# Editing an antibody Fv against a DUF3127 domain-containing protein

An arginine stands on a strand at the edge of an otherwise aspartate-rich site on the target, a DUF3127 domain-containing protein from Bacteroidota. Nearby, a short helix presents a leucine and an alanine before running into a loop.

Target sequence: MEIEGSVKLIFETQTFNSGFQKREFVITTKEQYPQDIKFELVKDRIDLVDAYNPGDDLKVHFNIRGNEYNGKYFVNLQAWRIEAIAPQAAEPVDFGSAGLPEEPPMADDGAEDDLPF

Starting antibody Fv: VH: EVQLQESGPSLVKPSQTLSLTCSVTGDSVSSGLWSWIRKFPGNKLEYMGYINSLGDTNYHPSLKSRISITRDTSKNQYYLQLNSVTTEDTATYYCASRKKGVWGAGTTVTVSS VL: DIVLTQSPATLSVTPGDSVSLSCRASQSVSNYLHWYQQKSHESPRLLIKYASTLESGIPSRFSGSGSGTDFTLSINSVETEDFGMYFCQQWHNGLATFGGGTKLEIK

Predicted complex (target, then binder):
Amino acid sequence: MEIEGSVKLIFETQTFNSGFQKREFVITTKEQYPQDIKFELVKDRIDLVDAYNPGDDLKVHFNIRGNEYNGKYFVNLQAWRIEAIAPQAAEPVDFGSAGLPEEPPMADDGAEDDLPF
Amino acid sequence: EVQLQESGPSLVKPSQTLSLTCSVTGDSVSSGLWSWIRKFPGNKLEYMGYINSLGDTNYHPSLKSRISITRDTSKNQYYLQLNSVTTEDTATYYCASRKKGVWGAGTTVTVSS
Amino acid sequence: DIVLTQSPATLSVTPGDSVSLSCRASQSVSNYLHWYQQKSHESPRLLIKYASTLESGIPSRFSGSGSGTDFTLSINSVETEDFGMYFCQQWHNGLATFGGGTKLEIK
């Protein structure tokens, strides 16, 4: 799944007891009724947001991840790719779709232990 | 400790391709954001682009038609290729880690007949 | 495109002086402004990140301030090792830009 928006907030990287790392960020969508949407980056993907600051326009590729804990259901949006939205649109964009795009990570790492603390 | 070292030719003829290597020690090129920056005569710095942990790249718009940044994770290296160079590409070229704020020592490339 | 304008272009001082270097952005960058030092024949070194956060291992005589469009790097009591070039840098839409630099030189 993918969505476009402007960066609102980037949180610091969190490191948990197991060594698991997570980094959260928020975008504001550019629809008639803008939405503030939180995404998480995990493990070796926590650095993907390093090229961006609040106010930057980007496209987020993500998976919807659902959990159950003690009869409560939780939904997280796990980002796996971030792209800059090119402000210089005067030149034709050649994606080089013959380039080798990485296959989306369909499964999470399965490395999320109990709730992080 | 992260260290970066640029290598490649010091002289390239106009219209040829400039190819540089960045060798990285103390960190893996498979994680983080790895950049090429150049400094022109007169001390002007230009950010050329990066390669990230997924192997995705982002380039300065003025270079987009002739730049390529690639990596070899087994050698822990990443590369700059700049096609169709002119004398205006004469500069000192740096590789750098964004996360660590560490730059290589730089390599000076002259584009001349 | 964000333009970073540094002033003065050259600053001549005696060791022990305190100085301020200016960086002005063409549009707001909030606090996402970084400072680098480059001495002769050396690679750039990160001094200050996020306008005011001192990088580990950098002497406390360096400090940064500002937000939005106006930023200042201050050196309290310049030492002989501080002479060189100083650049501000910011990230916008996945790309970095640099200021033109301020040369700090001995009077």

All structures and binding effects described here come from computation, not measurement. Binder residues carry H: or L: for the heavy or light chain, target residues have no prefix, and numbering is sequential along each chain. Each trial is compared with the reference, the best design up to that point.

## Trial 1: L:G94->S

L:G94, in CDR-L3, shares a main-chain hydrogen bond with A51 of the target helix. Serine is predicted to leave the complex about as stable, and the reference stands. It lies against A51 and Y52, and H:R98 also reaches A51, perhaps offsetting the loss of that bond.

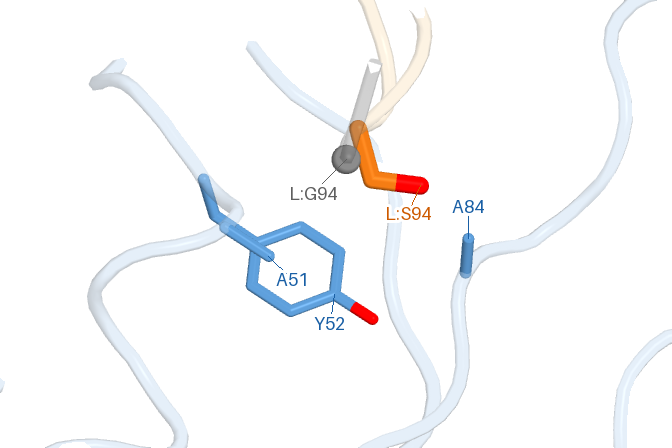
L:G94->S near A51 and Y52, with the old side chain gray, the new one orange and target residues blue. Dashes in these pictures mark polar contacts in a single prediction; the text goes by what most predictions agree on, which may be fewer bonds.

## Trial 2: L:G94->F

Phenylalanine now replaces the same glycine beside A51. The binder is expected to bind far less tightly, so glycine stays. No dependable pose emerges; a space that accepts serine probably cannot hold a ring.

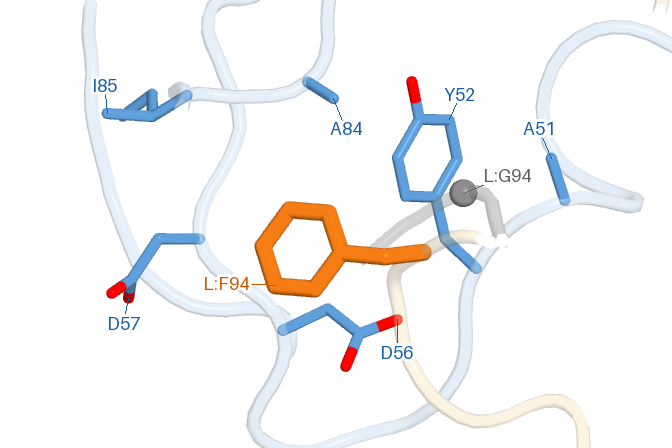
L:G94->F laid onto the reference pose, near A51, Y52 and D56.

## Trial 3: H:S53->N and H:K99->H

H:S53, in CDR-H2, hydrogen-bonds to the backbone of D44, while H:K99, in CDR-H3, forms a salt bridge with D47. The pair greatly loosens the predicted grip and is discarded. The binder has no clear placement. Asparagine adds bulk and histidine gives up most of the positive charge, but their effects cannot be separated.

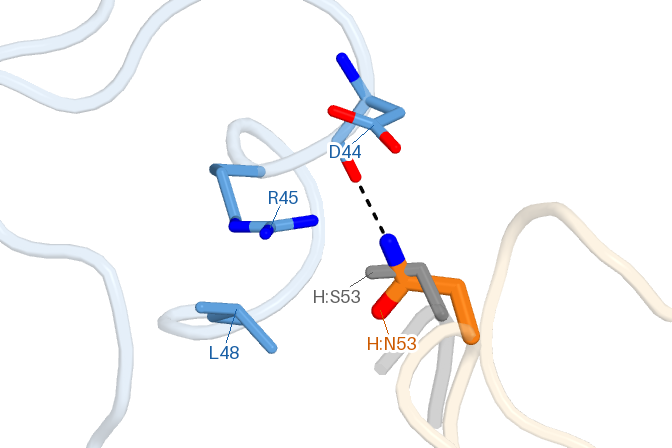
H:S53->N beside D44, R45 and L48.

## Trial 4: H:S53->A

This edit removes the hydroxyl that bonds to D44. The computed stability hardly changes, and serine is retained. Alanine only grazes D44 and L48 in a shifted pose, suggesting that the hydrogen bond is dispensable if the residue stays small.

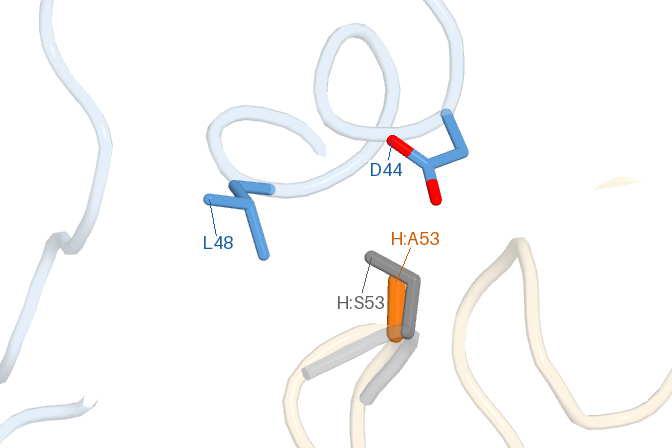
H:S53->A beside D44 and L48.

## Trial 5: H:G32->Y and H:S53->D

H:G32, in CDR-H1, bonds to D47 through its backbone, and H:S53 again starts from its bond to D44. Binding is expected to be much weaker, and neither edit is kept. The model settles on no pose. Tyrosine may crowd the helix, or aspartate may be repelled by D44 and D47.

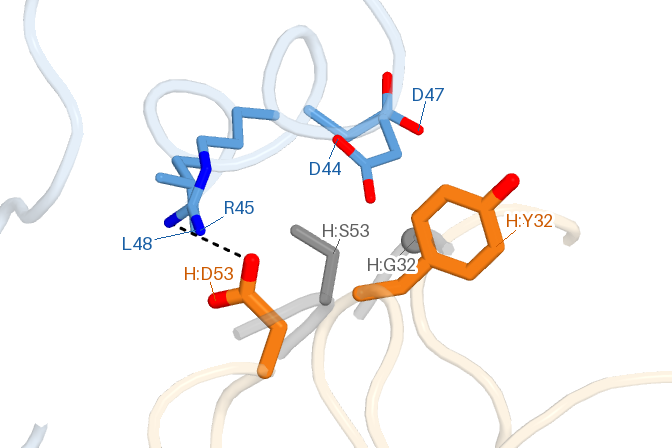
H:G32->Y and H:S53->D near D44, D47 and L48.

## Trial 6: H:D56->E

H:D56, in CDR-H2, forms a salt bridge with R81, the strand arginine. The modelled grip stays much as it was, as does the reference. Glutamate keeps the bridge and touches P101, while the pose shifts and L:N93 loses its bond to D57. Preserving the charge probably makes the extra length tolerable.

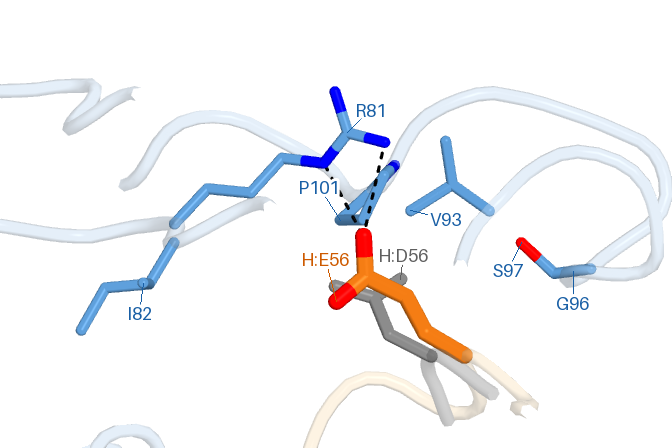
H:D56->E near R81 and P101.

## Trial 7: L:N93->L

L:N93, in CDR-L3, rests on D56, bonds to it through its own main chain, and hydrogen-bonds to the backbone of D57. Leucine is predicted to stabilize the complex and enters the reference. It keeps both D56 contacts and reaches A84, while H:L33 gains D50 and H:R98 gains A51. Nonpolar packing against the strands seems to outweigh the lost bond to D57.

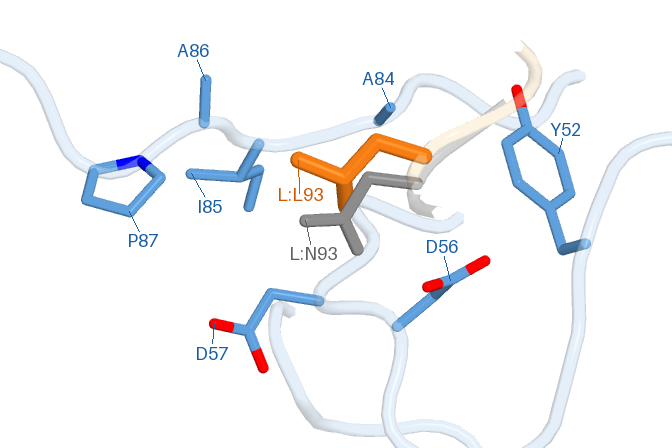
L:N93->L near D56, D57 and A84.

## Trial 8: H:K99->R and L:W91->T

H:K99 pairs with D47, and L:W91, in CDR-L3, bonds through its backbone to N53. With both edits, the binder is expected to bind far more weakly, and they are dropped. No reliable pose is found. Arginine conserves the charge, making loss of the large ring the more obvious suspect, though neither edit is isolated.

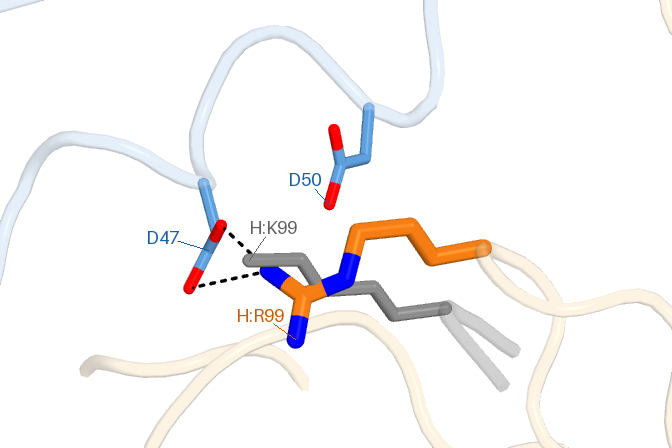
H:K99->R near D47 and D50.

## Trial 9: H:D56->N

In the reference, H:D56 bridges to R81 and lies against P101. Asparagine sharply loosens the computed grip and is rejected. The variant lacks a credible pose despite its nearly identical shape. Since glutamate is tolerated, the negative charge appears to be what matters.

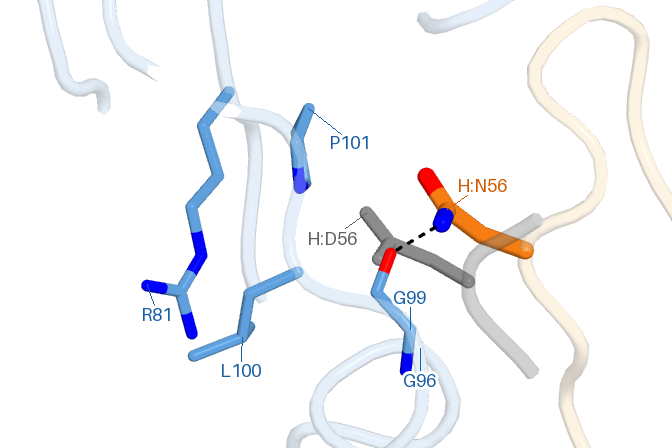
H:D56->N near R81 and P101.

## Trial 10: H:T57->L

H:T57, in CDR-H2, hydrogen-bonds to the backbone of G96. Leucine is predicted to destabilize the complex strongly, so threonine remains. The new residue sits against G96 and makes a main-chain bond with F95. Losing the hydroxyl may cost something, but the contacts do not explain so large an effect.

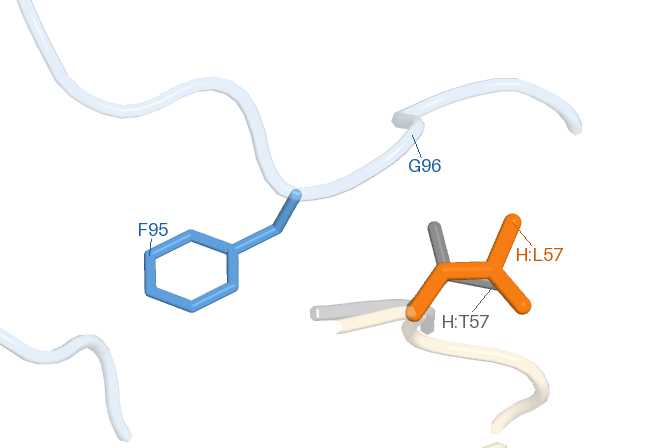
H:T57->L beside F95 and G96.

## Trial 11: H:N52->W and H:T57->Y

H:N52 rests on L48, and H:T57 bonds to G96. The binder is expected to bind much less tightly, and the reference is unchanged. It finds no convincing placement. Two large rings may overcrowd CDR-H2, although either alone could be responsible.

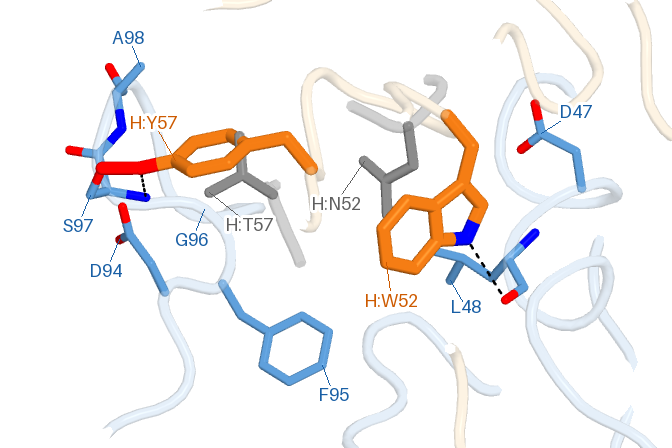
H:N52->W and H:T57->Y near L48, F95 and G96.

## Trial 12: L:W91->N

L:W91, whose backbone bonds to N53, now changes alone. The predicted grip loosens greatly, and asparagine is set aside. No trustworthy pose remains. Asparagine could supply the same backbone bond, so the ring probably contributes by supporting the shape of the loop.

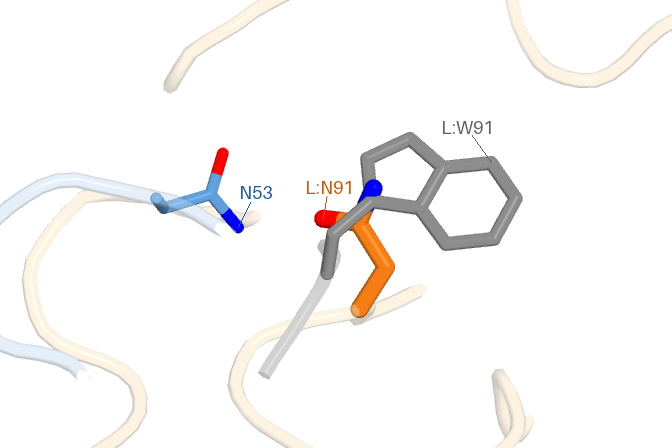
L:W91->N beside N53.

## Trial 13: H:R98->H and L:L93->Y

H:R98, in CDR-H3, touches A51 and bonds to its backbone; L:L93 contacts D56 and A84. Together the edits destabilize the modelled complex and are not carried forward. In a shifted pose, histidine touches D50 instead of A51. Tyrosine adds bonds to G55 and D57 and reaches A86, but leaves A84. The new bonds apparently fail to repay what is lost, though neither edit can be singled out.

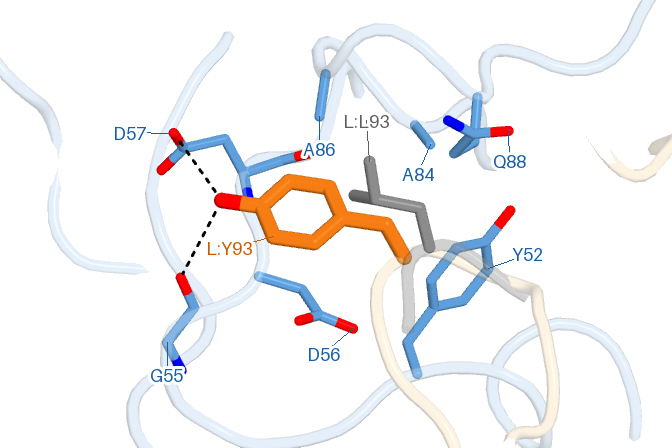
L:L93->Y near G55, D56, D57 and A86.

## Trial 14: H:G32->R

Arginine replaces the glycine whose backbone bonds to D47. Binding is expected to be far weaker, and glycine is kept. A salt bridge to D47 takes the place of the backbone bond, and L:L93 loses A84. Even a complementary charge seems unable to compensate for bulk where the main chain approaches the helix so closely.

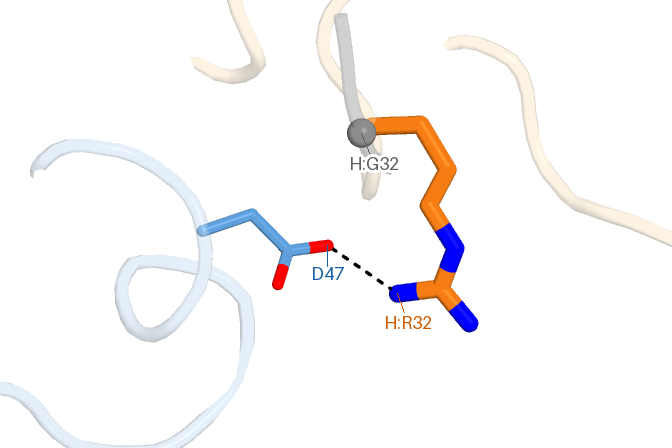
H:G32->R beside D47.

## Trial 15: H:L54->I and H:K100->E

H:L54, in CDR-H2, lies against R45, L48 and P101; H:K100, in CDR-H3, has no lasting target contact. The pair tightens the predicted grip, and both edits join the reference. Isoleucine keeps those contacts and adds R81, while glutamate remains clear of the target. A better fit of the branched side chain is plausible, but so is an indirect effect of the charge reversal.

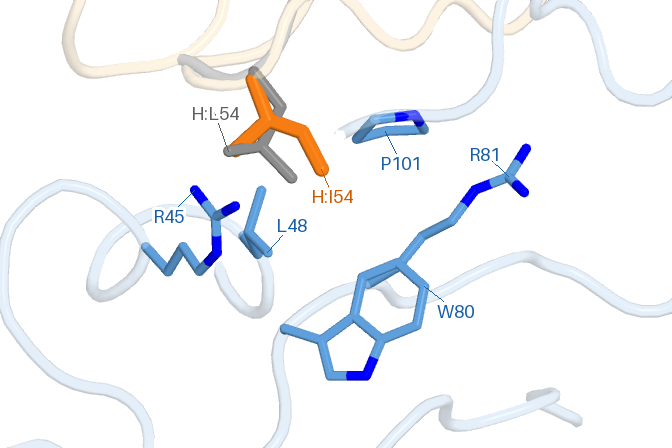
H:L54->I among R45, L48, R81 and P101.

## Trial 16: H:S53->M

Methionine replaces the serine bonded to D44. It is predicted to destabilize the complex severely and is not adopted. It lies on D47 and L48, but H:G32 loses its bond to D47, H:N52 leaves L48, and H:R98 loses its bond to A51. Unlike alanine, the long side chain probably wedges the heavy chain away from the helix.

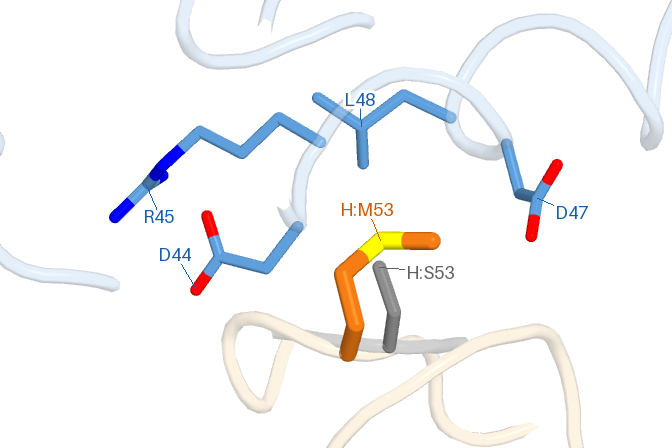
H:S53->M near D44, D47 and L48.

## Trial 17: H:D56->L and H:T57->S

H:D56 contacts R81 and P101, while H:T57 only brushes S97 in this reference. The binder is expected to bind far less tightly, so both edits are abandoned. No definite pose results. Loss of the charge facing R81 would suffice, judging from H:D56->N, but serine is not tested alone.

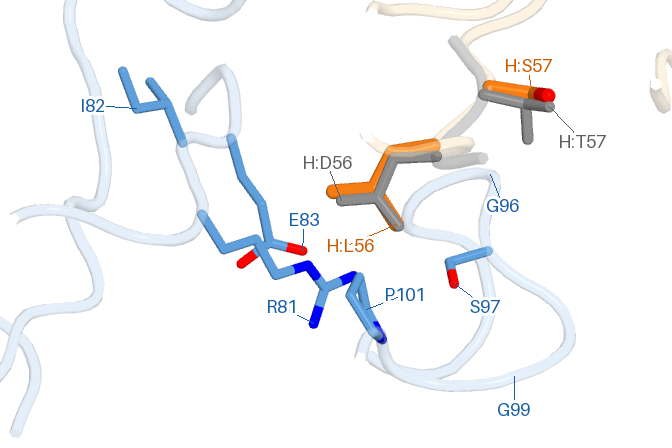
H:D56->L and H:T57->S laid onto the reference pose, near R81, S97 and P101.

## Trial 18: L:W91->F

Phenylalanine replaces the tryptophan whose backbone bonds to N53. The computed grip tightens, and this variant becomes the reference. The bond persists, and neighbouring L:L93 gains contact with D57. A smaller ring may let the loop settle closer while still giving support that asparagine cannot.

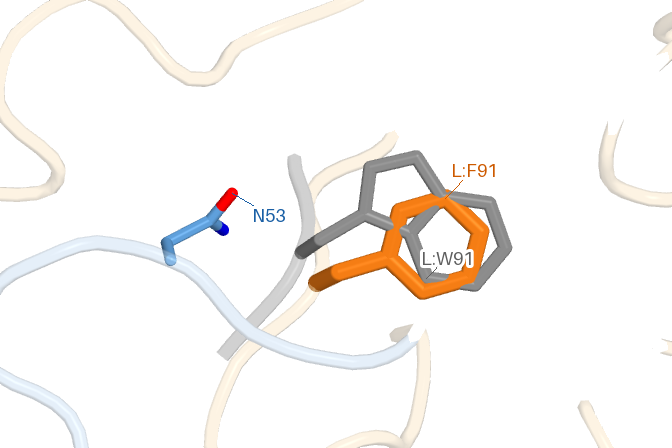
L:W91->F beside N53.

## The final design

The best design carries H:L54->I, H:K100->E, L:W91->F and L:N93->L. It is predicted to bind far more tightly than the starting Fv, with a well-defined interface.

Final sequence: VH: EVQLQESGPSLVKPSQTLSLTCSVTGDSVSSGLWSWIRKFPGNKLEYMGYINSIGDTNYHPSLKSRISITRDTSKNQYYLQLNSVTTEDTATYYCASRKEGVWGAGTTVTVSS VL: DIVLTQSPATLSVTPGDSVSLSCRASQSVSNYLHWYQQKSHESPRLLIKYASTLESGIPSRFSGSGSGTDFTLSINSVETEDFGMYFCQQFHLGLATFGGGTKLEIK

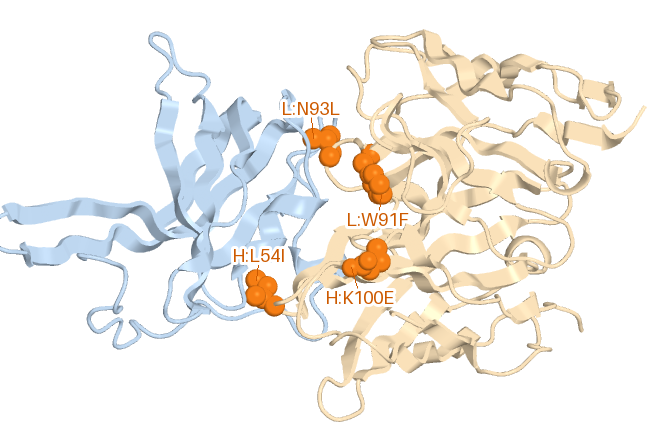
The final complex, with the target pale blue, the binder pale orange and side chains that differ from the start as orange spheres.

## What this target wants from a binder

The predictions favor a negative charge opposite R81, either aspartate or glutamate at H:56. Beside it, a branched nonpolar residue at H:54 covers R45, L48 and P101, and threonine at H:57 is preferred to leucine near G96. Along the helix, H:L33, H:Y50, H:N52 and H:R98 contact L48, D50 and A51. In the light chain, L:Y32 meets N53 and P54, L:91 favors an aromatic ring, with phenylalanine the best tried, and leucine at L:93 packs across D56, D57 and A84.

Positions close to the helix are predicted to need little or no side chain: glycine at H:32, serine or alanine at H:53, and glycine or serine at L:94. The changes to avoid are bulk at these positions, a neutral residue at H:56 and a small polar one at L:91. An added salt bridge or hydrogen bond does not by itself improve predicted binding when existing contacts are lost to make it.